Fitting a nanobody to a phage tail assembly protein

Greasy side chains and exposed backbone ask different things of a binder: the first need a close nonpolar fit, the second well-aimed hydrogen bonds. This site on an Aeromonas phage tail assembly protein offered both, spread over a strand, a helix and loops dotted with glutamates. All structures and binding effects here were inferred by computation, not observed.

The target, possibly one domain of the full protein: MEQPSITLTTPIQRGEQVYTELTLTKPAKVAQLRGINTVELLNLNVDALIKFIPRVSTPSLTEQEVGNLDPADLLQAGMVIIGFFIKPEVAFLPA

The starting 112-residue nanobody: EVQLVESGGGLVQAGGSLRLSCVASGITYKLFRMAWYRQPPGNERDWVATIDDDSTYYADSVKGRFTVSRDNAKNTLYLQMNSLEPEDTATYYCWDFVSQIWGQGTLVTVSS

Modelled complex:
């Protein structure tokens, strides 16, 4: 099973380690959503994303690291996350 | 910039087959969820099929006749359409969930 991933515009540095890719894993348990306003998450609210991405990312980011992401990377990660909650059969009419 | 380009449409008689392709370029992420939609003349765009990871999903009207697949090495989405019916006549659009981008469409006309 291949997990969705994003190539980061601005890599994350942790000392000598440089992460250029962020992998996102679908939450398996409702407990992973505790304290998250799911309406705000589905609307790509930045604060909700900052709280939630650490719970589902590899490497597991800190909230500060999420807050320092390039905004385009954050929004792409947000779209992947929305996909975890929207069934593939649901028709979308974006416009 | 993400771009999606569909091809493979054309005129075919009922009962025939076509294979549509959609090539994605400008991708900065692994392709995740992609779909085919179609717009019959004078009507709204309808969902046809989705590929999500290794799973595939189909509208009831095309189950058993259409197969969606993907070649991630080529960033290409395919739609194999068999047993075509006049009701399948439409412009077929490729769509990528993450980028929210549509292709320009490829016209499929099924004559009786």
């Amino acid at each position: 099973m291949e997990q969705p991933s994003i190539t980061l515009t601005t890599p994350i540095q942790r000392g000598e380690q440089v992460y250029t890719e962020l992998t996102l894993t679908k939450p398996a348990k409702v407990a992973q959503l505790r304290g998250i306003n799911t309406v705000e998450l589905l609307n790509l609210n930045v604060d909700a994303l900052i709280k939630f991405i650490p719970r589902v990312s590899t490497p597991s980011l800190t909230e500060q690291e999420v807050g320092n992401l390039d905004p385009a990377d954050l929004l792409q990660a947000g779209m992947v996350i929305i996909g975890f909650f929207i069934k593939p059969e649901v028709a979308f009419l974006p416009a | 910039e993400v771009q999606l380009v569909e091809s493979g449409g054309g005129l075919v008689q009922a009962g025939g087959s076509l294979r549509l392709s959609c090539v994605a370029s400008g991708i900065t992420y692994k392709l995740f969820r992609m779909a085919w939609y179609r717009q019959p003349p004078g009507n709204e765009r309808d969902w046809v099929a989705t590929i999500d990871d290794d799973s595939t999903y189909y509208a009831d009207s095309v189950k058993g006749r259409f197969t969606v697949s993907r070649d991630n090495a080529k960033n290409t989405l395919y739609l194999q359409m068999n047993s075509l019916e006049p009701e399948d006549t439409a412009t077929y659009y490729c769509w990528d969930f993450v980028s929210q981008i549509w292709g320009q469409g490829t016209l499929v006309t099924v004559s009786s």

Numbering is sequential along each chain, not by an antibody scheme. Every replacement was made in the nanobody, and each mutant was built from and compared with the parent, the best design at that point.

1. Tyr57Asp replaced a CDR2 ring that lay against the target's Pro88 and Glu89. Predicted affinity was lower, and the parent stayed. The mutant could not be placed reliably on the target, but losing the ring's cover over the proline and putting a negative charge near a glutamate were both plausible costs.

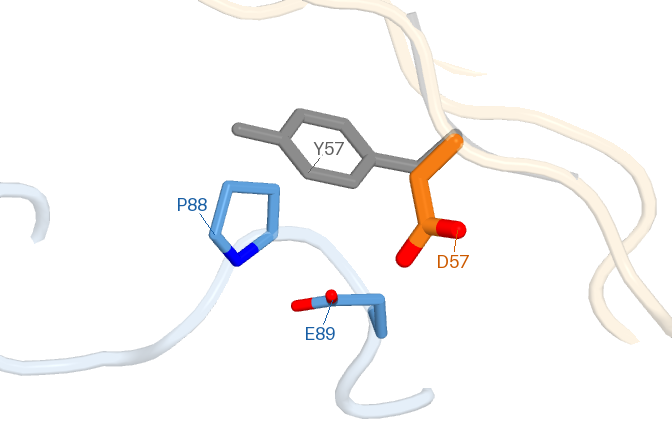
Tyr57Asp overlaid on the parent's pose by target Pro88 and Glu89, with the old side chain gray, the new one orange and target residues blue. In every panel, a dashed line is a polar contact in that particular model; the discussion ignores those that don't recur across predictions.

2. Arg33Leu changed a CDR1 arginine that hydrogen-bonded to the target backbone at Gly83 and Ile86 and touched Gly83 and Pro88. This was a poorer predicted binder. No dependable complex emerged. Leucine's side chain cannot donate hydrogen bonds, so it probably left those backbone carbonyls without a partner.

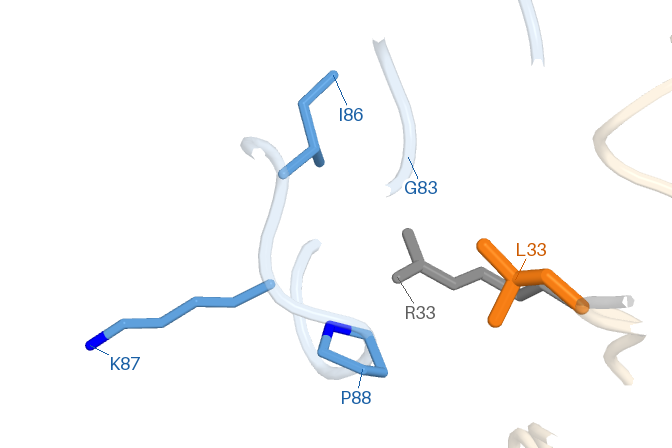
Arg33Leu overlaid on the parent's pose near target Gly83, Ile86, Lys87 and Pro88.

3. Arg33Gln altered the same arginine, together with Thr50Ser in CDR2, where threonine touched the target's Pro88 and bonded to its backbone. Predicted affinity was about the same, and the pair was not kept. Gln33 retained the bond to Ile86, those to Gly83 and Pro88 disappeared, and both new residues touched Pro88 and Phe92. A neutral donor seemed workable at 33, at least alongside serine.

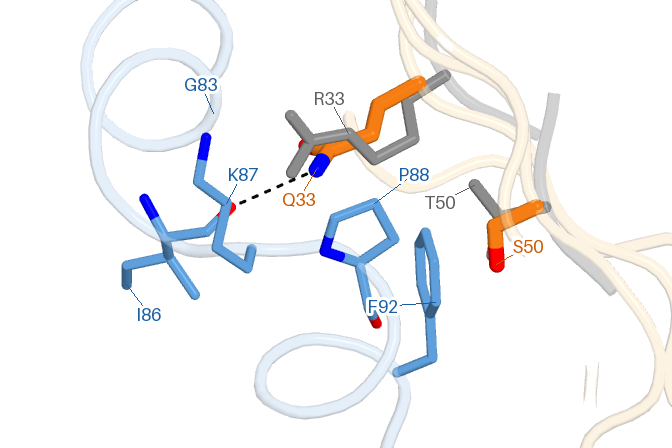
Arg33Gln and Thr50Ser with target Gly83, Ile86, Lys87, Pro88 and Phe92.

4. Phe32Tyr was paired with Tyr57Arg. Phe32, in CDR1, sat among the target's Pro4, Val80, Gly83 and Phe84, while Tyr57 covered Pro88 and Glu89. The pair lowered predicted affinity and left the binding geometry uncertain. An added hydroxyl may have crowded the nonpolar patch, or arginine may have been a poor substitute for the ring at 57; the effects could not be separated.

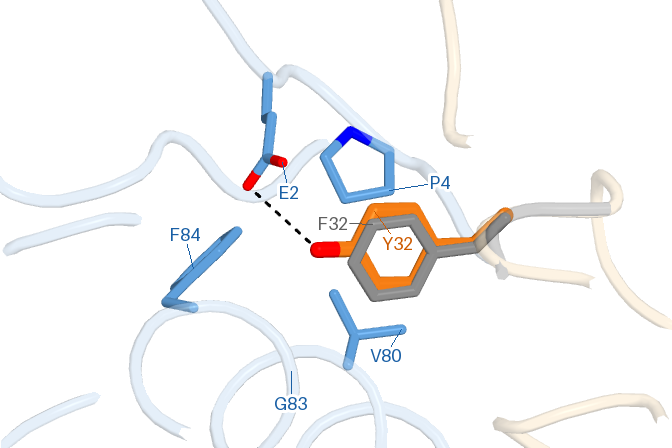
Phe32Tyr among target Glu2, Pro4, Val80, Gly83 and Phe84.

5. Phe97Trp enlarged a CDR3 ring that rested on the target's Met79, Ile82, Gly83 and Phe92. Predicted affinity was higher, and this mutant became the parent. Tryptophan kept the helix contacts, reached Ile86 and hydrogen-bonded to the Met79 backbone, while the binder's Trp95 and Trp102 picked up target Ala91. The indole likely suited this spot by combining a broad nonpolar face with an NH donor.

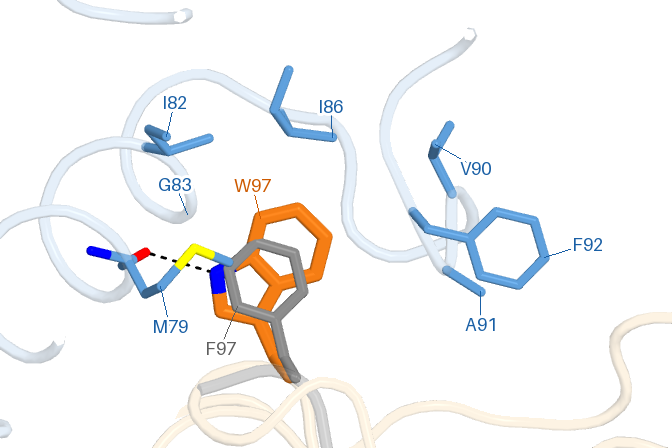
Phe97Trp beside target Met79, Ile82, Gly83, Ile86 and Phe92.

6. Asp53Ser in CDR2 came with Trp95Tyr in CDR3. Asp53 only grazed the target's Glu2, Gln3 and Pro4, and Trp95 leaned on Ala91 and Phe92. The result was a better predicted binder, and both replacements were carried forward. Tyr95 kept the Ala91 contact and bonded to the Phe92 backbone, while Ser53 remained peripheral. The new bond, the removal of a negative charge near Glu2, or both could have helped.

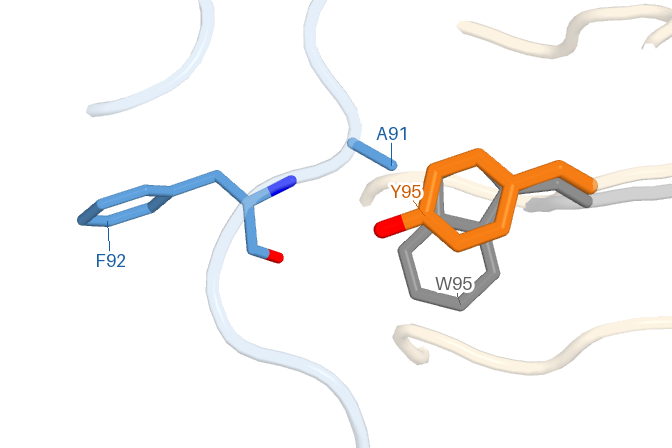
Trp95Tyr next to target Ala91 and Phe92.

7. Leu31Asn changed a CDR1 residue with no lasting hold on the target. Predicted affinity hardly moved, so leucine stayed. Asparagine bonded to the backbone of target Glu2 and touched Pro4, while the binder's Phe32 traded Gly83 and Phe84 for Ser5 and Ile6. The loop seemed to have exchanged contacts without a net benefit.

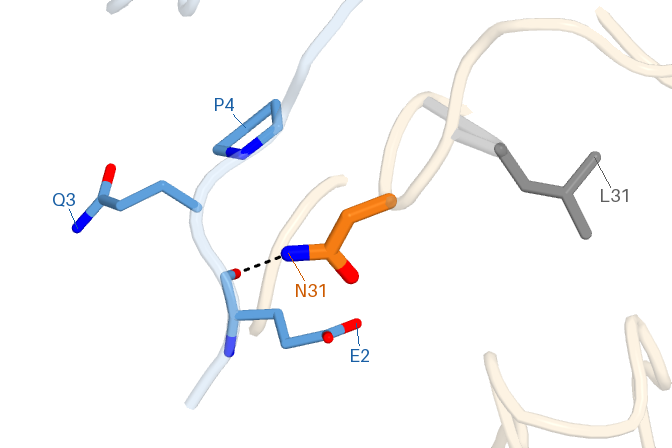
Leu31Asn near target Glu2, Gln3 and Pro4.

8. Thr50Arg put a long, charged side chain in place of the threonine that touched and hydrogen-bonded to the target's Pro88. Predicted affinity was far lower. Arginine formed a salt bridge with Glu89, but the Pro88 bond vanished, as did the bonds from the binder's framework Tyr37 to the Glu89 and Ala91 backbone. Its bulk probably disturbed the target loop by more than the charge pair could repay.

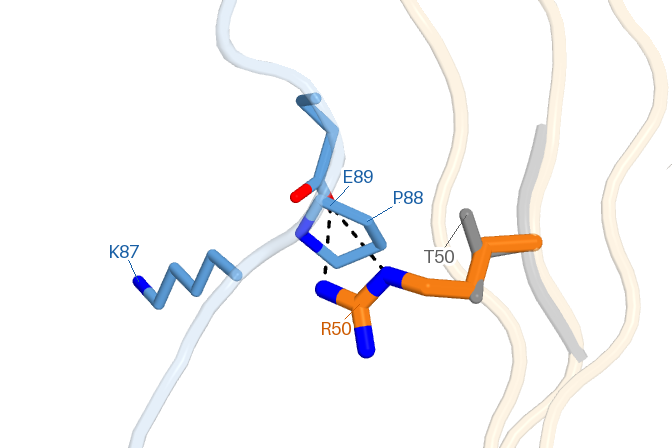
Thr50Arg with target Lys87, Pro88 and Glu89.

9. Tyr29Phe removed the hydroxyl from a CDR1 ring that met the target's Ile6 and Gln76. Predicted binding was essentially unchanged, and the parent was retained. Phenylalanine still touched Ile6 but no longer Gln76, suggesting that the hydroxyl and that contact contributed little.

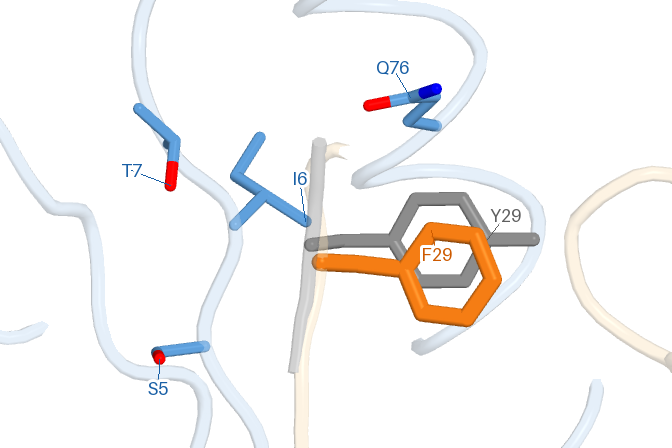
Tyr29Phe beside target Ser5, Ile6, Thr7 and Gln76.

10. Asp54Glu lengthened a CDR2 side chain that just brushed the target's Met1 and Glu2. The mutant was a comparable predicted binder and was not adopted. Glutamate made fuller contact with Met1, but a touch on the probably mobile end of the chain seemed to be worth little.

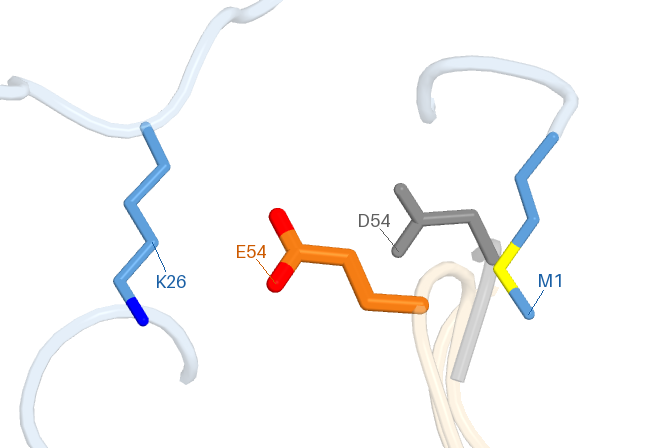
Asp54Glu near target Met1 and Lys26.

11. Arg33Asn and Ser53Arg were made together. Arg33 bonded to the target backbone at Gly83 and Ile86, and Ser53 skimmed Glu2 and Pro4. Predicted affinity fell sharply, with no trustworthy arrangement of the complex. Asparagine may have been too short to reach where arginine and glutamine had, though the bulky newcomer at 53 could also have been responsible.

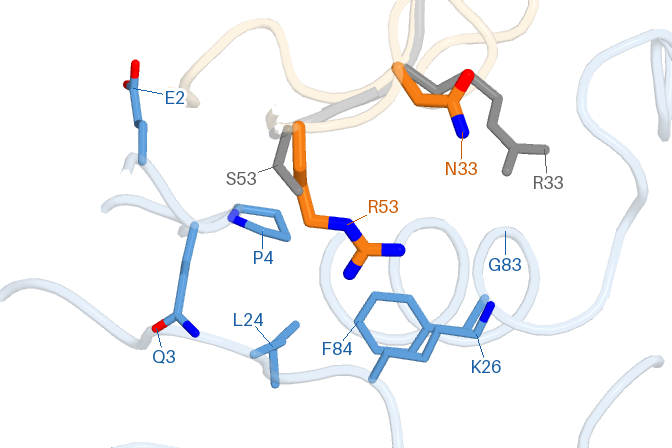
Ser53Arg and Arg33Asn overlaid on the parent's pose near target Glu2, Pro4, Gly83 and Phe84.

12. Arg33Pro, made alone, again removed the arginine that bonded to the target's Gly83 and Ile86. This was a much poorer predicted binder, and its placement was unresolved. Like leucine, proline has no side-chain donor. It also lacks a backbone NH and might have distorted the end of CDR1.

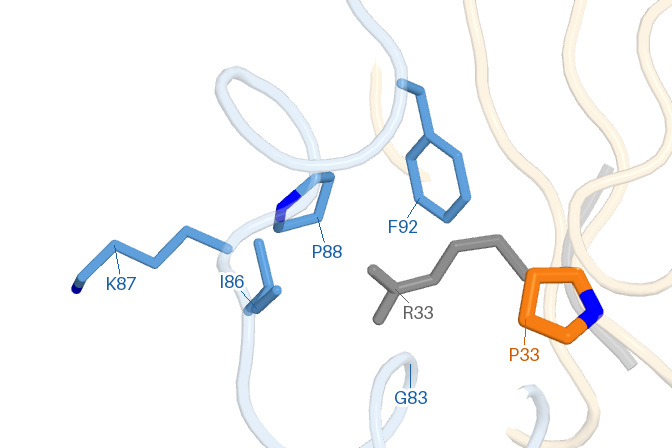
Arg33Pro with target Gly83, Ile86, Lys87, Pro88 and Phe92.

13. Trp97Leu shrank the residue that bonded to the target's Met79 backbone and by now contacted Met79, Ile82, Gly83, Ile86, Ala91 and Phe92. Predicted affinity dropped steeply. Without a credible model of the complex, the reason could only be inferred: leucine lacks both the flat face that phenylalanine and tryptophan share and tryptophan's donor.

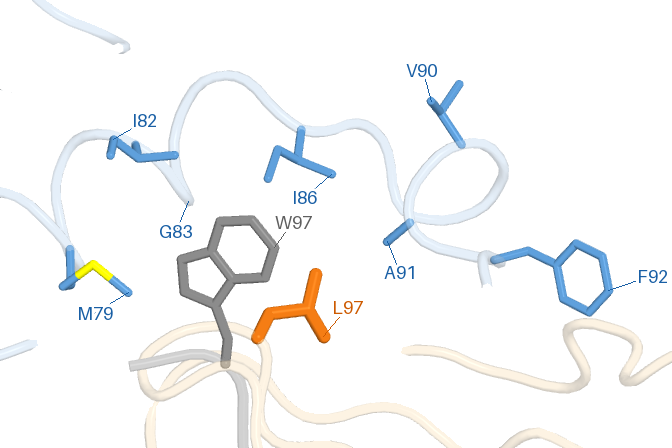
Trp97Leu among target Met79, Ile82, Gly83, Ile86, Ala91 and Phe92.

14. Lys30Gln in CDR1 accompanied Tyr57Val. Lys30 paired backbone to backbone with the target's Ser5, and Tyr57 lay on Pro88. The combination was a poorer predicted binder. The Ser5 pairing survived and valine touched Pro88 and Glu89, but the binder's Tyr37 swapped its bonds to Glu89 and Ala91 for one to Phe92. Losing either the ring or a positive charge near the target's glutamates might have been the cost.

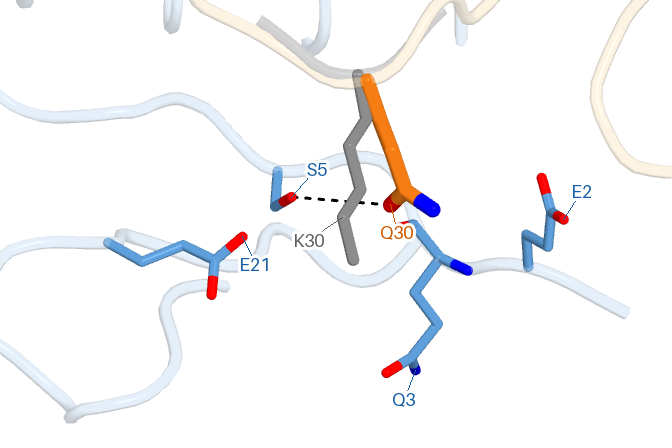
Lys30Gln near target Glu2, Gln3, Ser5 and Glu21.

15. Phe32Val trimmed away the ring nestled among the target's Pro4, Val80, Gly83 and Phe84. Predicted affinity was far higher, and the mutant took over as parent. Valine made only glancing contact with Pro4 and Val80. The binder's Trp102 gained target Phe92, and its Thr28 lost a bond to Gln76. These contacts did not explain so large a gain; perhaps a bulky ring had kept the surrounding interface from settling.

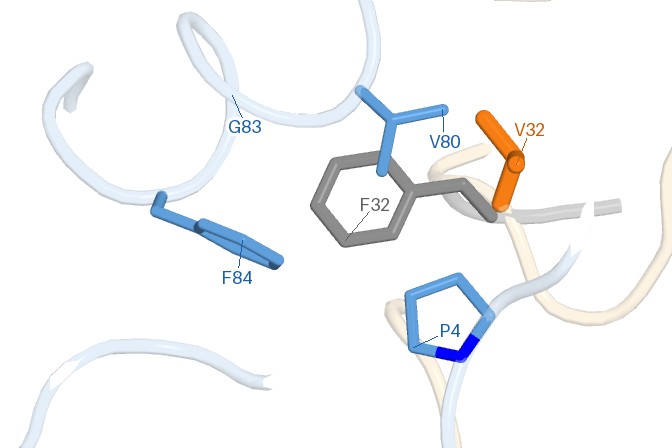
Phe32Val with target Pro4, Val80, Gly83 and Phe84.

16. Val98Trp enlarged a CDR3 residue that sat against Gln76 and Met79 on the target helix. The mutant was a far poorer predicted binder and was dropped. It had no well-defined position on the target, possibly because there was no room for another indole next to Trp97.

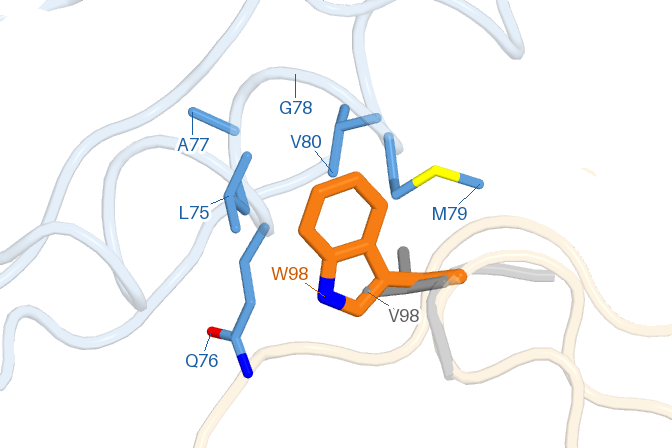
Val98Trp overlaid on the parent's pose along the target stretch from Leu75 to Val80.

The best design overall was mutant 15, which carried Phe32Val, Asp53Ser, Trp95Tyr and Phe97Trp. Its complex was modelled with confidence, and its predicted affinity was far higher than that of the starting nanobody.

Its sequence: EVQLVESGGGLVQAGGSLRLSCVASGITYKLVRMAWYRQPPGNERDWVATIDSDSTYYADSVKGRFTVSRDNAKNTLYLQMNSLEPEDTATYYCYDWVSQIWGQGTLVTVSS

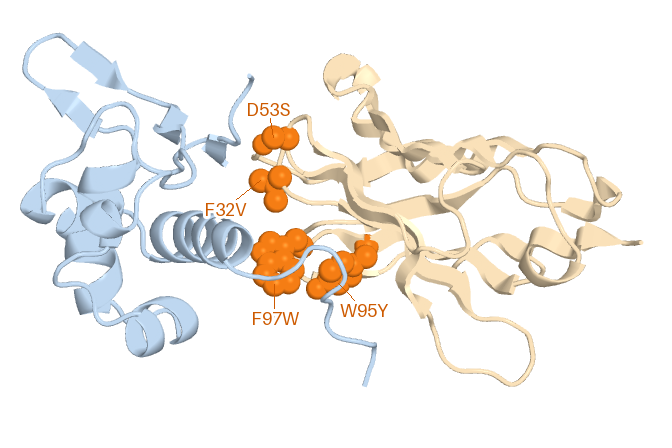
The whole final complex, with the target pale blue, the binder pale orange and side chains that differ from the start as orange spheres.

For this target, the predictions favored a binder that read the exposed backbone while covering the nonpolar helix and loop. Binder Thr28 and Lys30 paired with the target strand at Thr7 and Ser5, with Lys30 also forming a salt bridge to Glu21. Position 33 appeared to need a long donor for the backbone from Gly83 to Lys87, and position 97 a large aromatic, best of all tryptophan, against Met79, Ile82, Gly83 and Ile86.

Along the target loop from Pro88 to Pro94, the favored set was a small hydroxyl residue at binder position 50 and tyrosines at 57 and 95, although Tyr95 was never tested apart from Ser53. Framework Tyr37, Arg45, Trp47 and Trp102, never varied, completed that surface. Positions 32 and 98 did best with compact valines, while 29, 31 and 54 tolerated the modest changes tried.

The predictions argued against bulk at 32, 50 and 98, nonpolar residues at 33, leucine at 97 and an acid at 57. Extra contacts were no guarantee: a new salt bridge came with a large predicted loss, while giving up a well-surrounded ring brought a large predicted gain.